# Reading a Nanobody Interface Through Its Substitutions

The target is a bacterial Pleckstrin homology domain-containing protein from Bombilactobacillus bombi: MNNRIEVNDKRLTIVPIGLDKLWSFKSKLSIPLDHVVGATIDAGIWKDQKGIRNPGLGLPNKLAGTFISQGERTFWNAIIKDDPIVIQLRNEEFVRIVVSMPRSQARQIVDRINSSI

The starting binder is a 124-residue nanobody: QVQLVESGGGMVQPGGSLRLSCAASGFSFRLYAMAWVRRAPGKGPEWVSTIRAFDGKTYYADSVKGRFTISRDNAKNTLYLQMNSLKPEDTALYYCARADGVSPEYGYLNFDYWGQGTQVTVSS

This is the structural model for those sequences.
């Protein structure tokens, strides 16, 4: 598991795990829940054009960091073997966050986020 | 309780058109990718099309690309499939399905809830 995701009454917090050099710039993301449009499991996100890394890691089976496509910033921390959770945002630097987790964990977290907003 | 109810099937001649609808209830429709899956007589399920949550991006099986159009109306909790230029090989029971995950090679082939299906028959 390369992410810890926490939801309290007011905030969604995402803490990347591993790749310490990359995570020193984004040791966590903390988003007001009223800025969260919703969350979904969406494997099709891997087929999207990711855009330009700024900064980030791009391997065939792993994306980490900030990616910019058509002026929109997406934060990635995902491996292709796990389920990608897409968290759609409003009023934030990132228009979406894409993080991956094993299936059972991904479903549980998505349901928790959506029930809290 | 999640419910998906398909409608709009029927008999049509080759080259004809049909529009399928799927009424969704019991869940927050806007938050889920939705799909159409079909099952021809004597065959297993075949993914047809998926429409993504949030941005509404669409995906199609090669066999229907250019002929079918998936769409959704989140205000009405309804999924649609416009089928044009129908062929006898499109004859199948068409299911509305709620997507729940992952196959990068095929889009969203994990579906956790299905409707009862609506029959489409294309014959002269």

The site spans a target strand from Val37 to Asp42, the helical turn after it, and neighbors including Asp48, Ile80, Asp83 and Arg107. Numbering is sequential along each chain, without an antibody scheme. Every structure and binding verdict here comes from computation rather than experiment. Each mutant is compared with the baseline, the best design so far.

## L31Q

Is the L31Q mutant a poorer binder than the baseline?

Result: Yes, it is predicted to be poorer. In CDR1, Leu31 rests against target Asn114 and hydrogen-bonds through its backbone to target Thr40. Glutamine yields no reliable pose, so a preference for nonpolar chemistry here is only an inference.

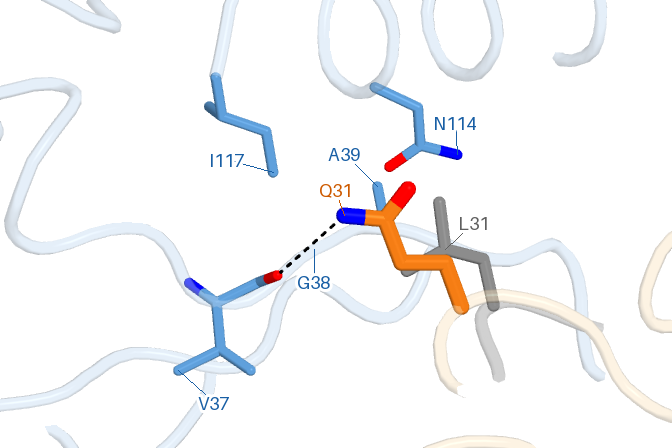
L31Q, with the old side chain gray, the new one orange, and target residues including Gly38, Ala39 and Asn114 blue. In every panel, a dashed line is a polar contact in that particular model; the text counts only contacts that most of the models share.

## K57T and Y108V

True or false: the K57T, Y108V mutant binds less tightly than the baseline.

Result: False; predicted binding is roughly equal. Threonine gives up the salt bridge from CDR2's Lys57 to target Asp48, and valine loses Tyr108's glancing contact with target Ala43. Both contacts seem dispensable, but neither substitution is kept.

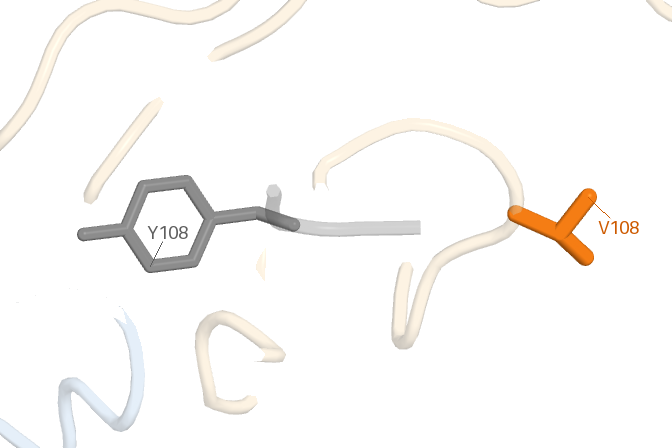
Y108V, with the old binder laid onto the new pose and no target residue near enough to draw.

## P104Y

Is the P104Y mutant an improvement over the baseline?

Result: Yes, a large predicted improvement, and it becomes the baseline. In CDR3, Pro104 offers a backbone hydrogen bond to target Lys47; tyrosine instead lies against target Ala43 and Ile80. Binder Gly101 also gains a backbone bond to Ala43. Covering this nonpolar patch plausibly outweighs the salt bridge lost between binder Asp100 and target Arg107.

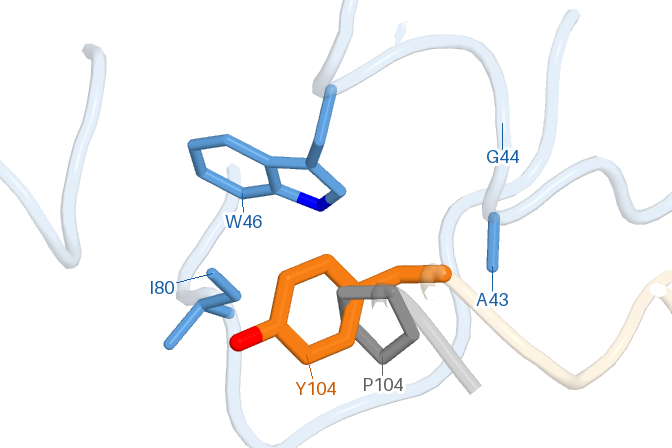
P104Y beside target Ala43, Gly44, Trp46 and Ile80.

## D100L

D100L: keep or toss, binding-wise?

Result: Toss; predicted binding worsens sharply. The backbone of CDR3's Asp100 hydrogen-bonds to target Arg107, and with leucine the nanobody cannot be placed confidently. Aspartate may suit the positive neighbor or support the loop's shape.

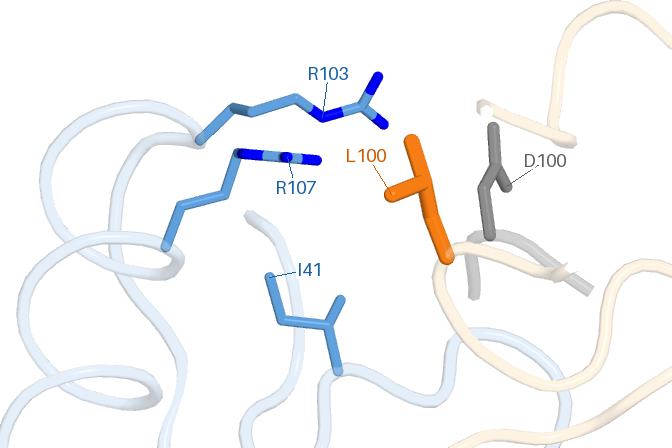
D100L near target Ile41, Arg103 and Arg107.

## V102R

Is the V102R mutant predicted to be the better binder here?

Result: Yes, predicted far better, and it is carried forward. Binder Val102 leans on target Arg103, while arginine also reaches target Ile41 and forms a salt bridge with target Asp83. Its length and charge apparently repay the cost of approaching the positive Arg103. Along CDR3, Ser103 gains a backbone bond to target Gly44, and Tyr104 and Tyr106 settle against target Trp46 and Asp42, respectively.

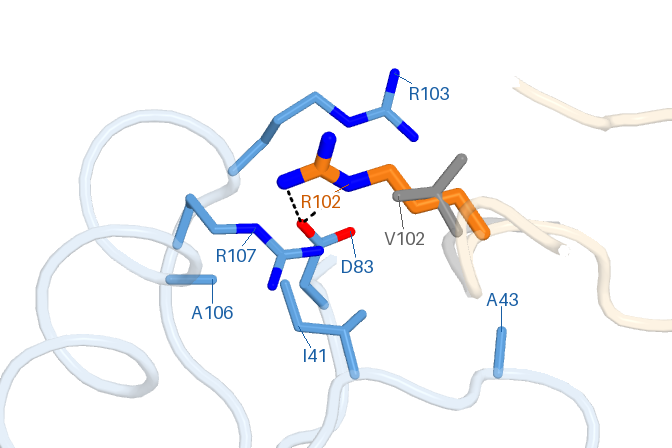
V102R among target Ile41, Asp83, Arg103 and Arg107.

## G101F

Is the G101F mutant a poorer binder than the baseline?

Result: Yes, much poorer in the prediction. Binder position 101 keeps its backbone bond to target Ala43, but Ser103, Glu105 and Tyr106 lose their polar links to target Gly44, Lys47 and Asp42. Gains elsewhere do not compensate. Replacing flexible glycine with a bulky ring probably distorts CDR3.

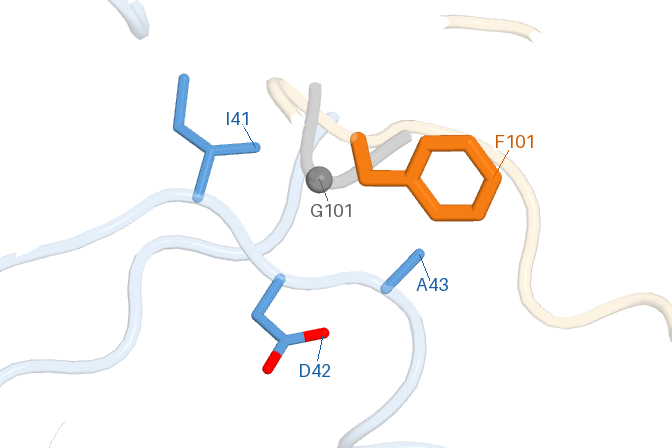
G101F beside target Ile41, Asp42 and Ala43.

## Y104H and Y108S

True or false: the Y104H, Y108S mutant binds less tightly than the baseline.

Result: False; it is predicted to bind more tightly, and both substitutions stay. Histidine preserves tyrosine's packing against target Ala43, Trp46 and Ile80 but drops its hydrogen bond to the Ile80 backbone. Binder position 108 has no lasting contact before or after. These contacts do not explain the gain, and neither substitution can take sole credit.

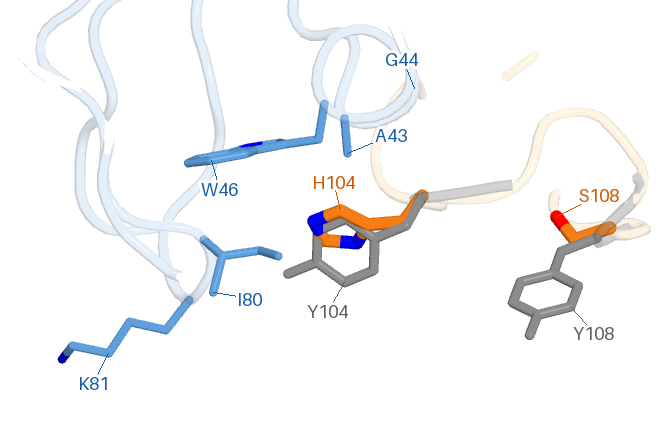
Y104H and Y108S, shown with target Ala43, Trp46 and Ile80.

## R52V

Is the R52V mutant an improvement over the baseline?

Result: No, it is computed to be a large step backward. CDR2's Arg52 forms a salt bridge with target Asp48, which short, neutral valine cannot replace. The pose shifts, and although CDR1 finds new contacts, its Arg30 and Leu31 lose their hydrogen bonds to the target strand. Arg52 may therefore help orient the whole nanobody.

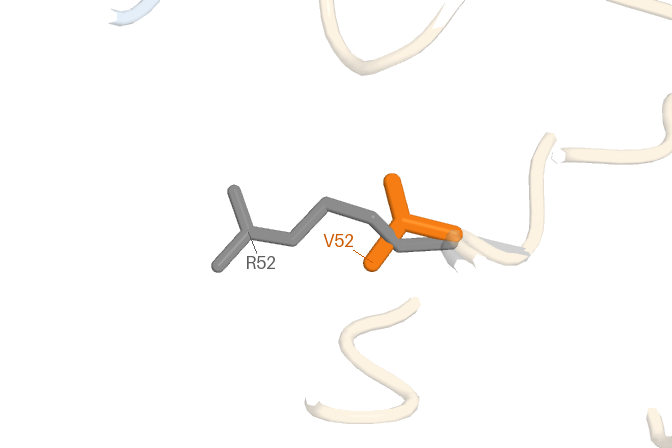
R52V, with the old binder overlaid on the new pose and no target residue within drawing range.

## Y32E and H104Y

Y32E with H104Y: keep or toss?

Result: Toss; modelled binding worsens. In CDR1, glutamate turns Tyr32's faint contact with target Arg107 into a salt bridge, while Tyr104 regains its hydrogen bond to target Ile80. Binder Lys57, however, loses its bridge to target Asp48. Added polar contacts do not guarantee a gain, and the two substitutions' effects cannot be separated.

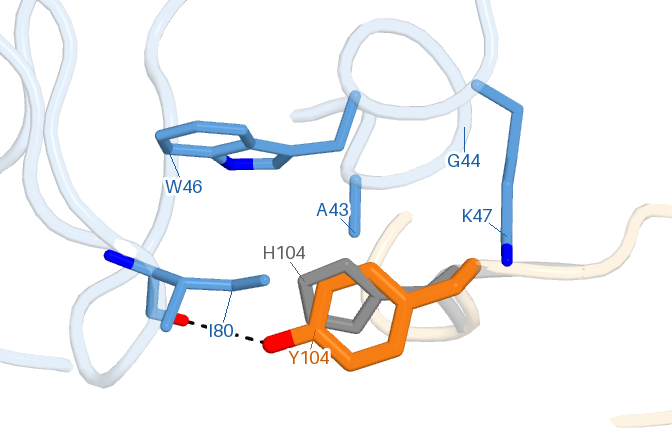
H104Y beside target Ala43, Trp46, Lys47 and Ile80.

## E105D

Is the E105D mutant predicted to be the better binder here?

Result: No, predicted comparable, so Glu105 stays. Aspartate keeps the charge at this CDR3 position but is shorter, and the salt bridge to target Lys47 disappears. That bridge seems to contribute little, as is common where water competes for charged groups.

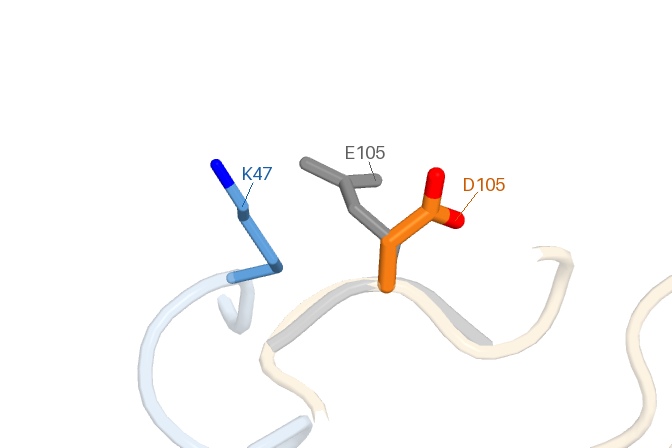
E105D near target Lys47.

## R52F

Is the R52F mutant a poorer binder than the baseline?

Result: Yes, it is expected to be far poorer. Phenylalanine trades the salt bridge with target Asp48 for packing against target Asp42. The pose moves, and binder Arg30 and Ser103 lose hydrogen bonds to the target backbone. Aromatic bulk appears to be no substitute for arginine beside these acidic residues.

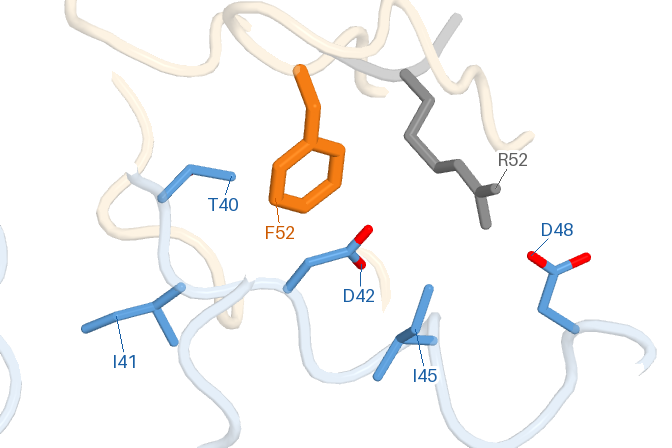
R52F near target Thr40, Asp42, Ile45 and Asp48.

## F54L

True or false: the F54L mutant binds less tightly than the baseline.

Result: False; computed binding is about equal, and Phe54 remains. At this CDR2 position, leucine covers the same target residues as phenylalanine: Gly38, Ala39, Thr40 and Gln88. This surface seems to accept a hydrophobic side chain with or without a ring.

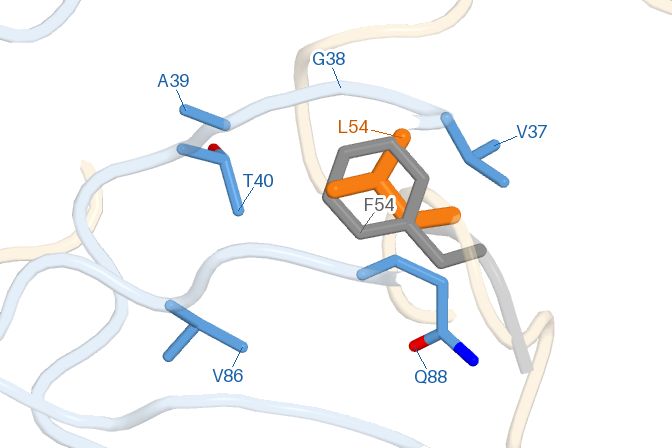
F54L against target Gly38, Ala39, Thr40 and Gln88.

## L31V

Is the L31V mutant an improvement over the baseline?

Result: No, it is predicted to be on par, and the baseline stands. Valine retains both the backbone bond to target Thr40 and the packing against target Asn114. Set beside the glutamine mutant, this suggests that nonpolar character matters more here than exact size.

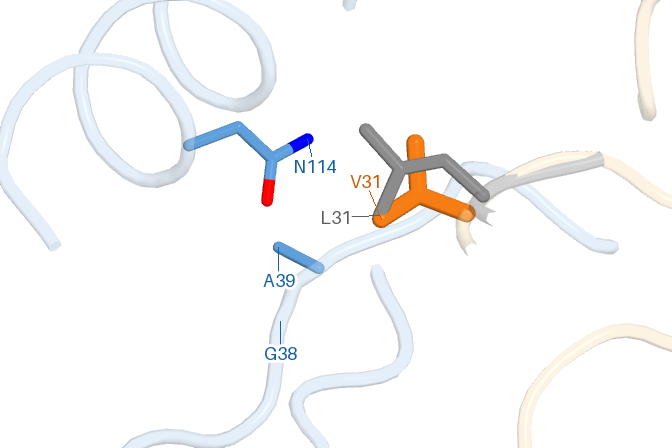
L31V beside target Gly38, Ala39 and Asn114.

## R102V and Y106S

R102V with Y106S: keep or toss, binding-wise?

Result: Toss; predicted binding falls steeply. Valine gives up Arg102's packing and its bridge to target Asp83. Serine loses Tyr106's hydrogen bond to target Asp42 and its contact with target Gly44. CDR3's backbone bonds to target Ala43 and Gly44 vanish too. The loss fits the earlier V102R result, though Tyr106's share is unknown.

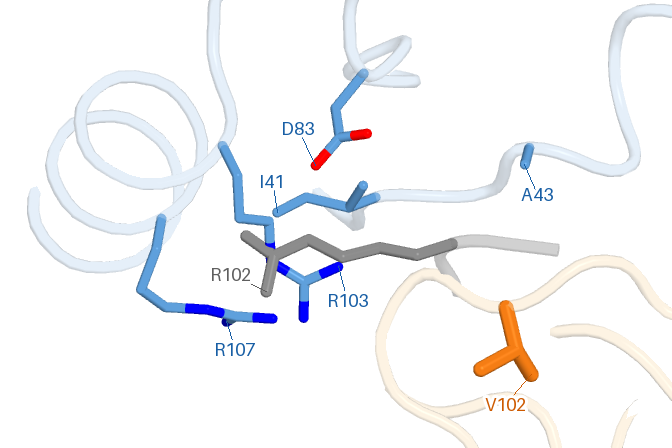
R102V among target Ile41, Ala43, Asp83 and Arg103.

## F54R and Y106N

Is the F54R, Y106N mutant predicted to be the better binder here?

Result: No, predicted far worse. Polar side chains replace the binder rings covering target Gly38 to Thr40 and target Asp42 and Gly44. Lost packing is a plausible cause, but no trustworthy pose emerges, and neither substitution is tested alone.

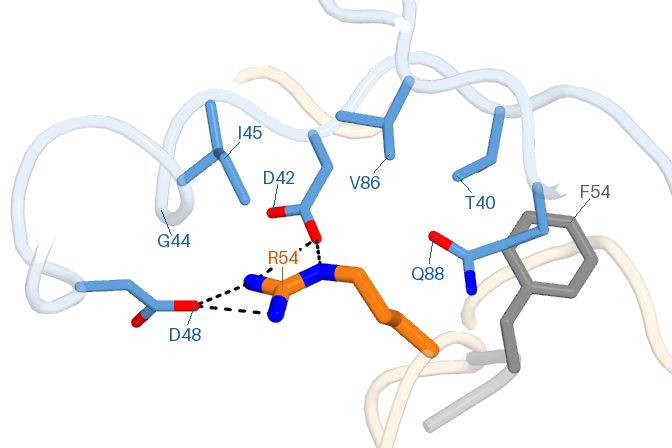
F54R near target Thr40, Asp42, Val86 and Gln88.

## R52M

Is the R52M mutant a poorer binder than the baseline?

Result: Yes, predicted to be much poorer. Methionine is long and flexible but uncharged; it loses the bridge to target Asp48 and only grazes target Asp42. The pose shifts, and CDR1's hydrogen bonds to the target strand break. With valine and phenylalanine faring similarly, arginine's charged tip is the likely requirement.

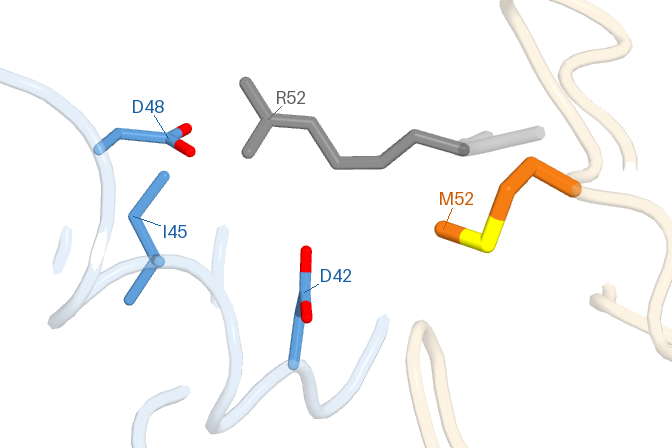
R52M near target Asp42, Ile45 and Asp48.

## What this target wants

The best design carries V102R, P104H (by way of tyrosine) and Y108S. It has a confidently modelled interface and is predicted to bind far better than the start.

Its sequence is: QVQLVESGGGMVQPGGSLRLSCAASGFSFRLYAMAWVRRAPGKGPEWVSTIRAFDGKTYYADSVKGRFTISRDNAKNTLYLQMNSLKPEDTALYYCARADGRSHEYGSLNFDYWGQGTQVTVSS

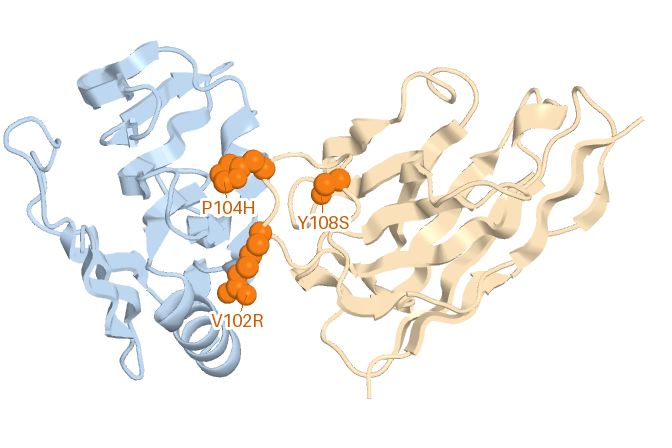
The final complex, with the target pale blue, the binder pale orange, and the side chains changed by V102R, P104H and Y108S as orange spheres.

The predictions favor binder arginines at 52 and 102, facing target Asp48 and Asp83, and an aromatic ring at 104 over target Ala43, Trp46 and Ile80. Histidine serves there in the best design, although its advantage over tyrosine is never isolated. They also favor keeping binder Asp100 and Gly101, probably so that CDR3 can pair with the target backbone. Nonpolar side chains suit binder positions 31 and 54, with some freedom in size, and Tyr106 looks worth retaining, though it is only changed alongside other residues.

The salt bridges from binder Lys57 and Glu105 appear optional. What the predictions discourage is a neutral residue at 52, bulk at 101, leucine at 100, glutamine at 31, and replacing the rings at 54 and 106 together with polar side chains.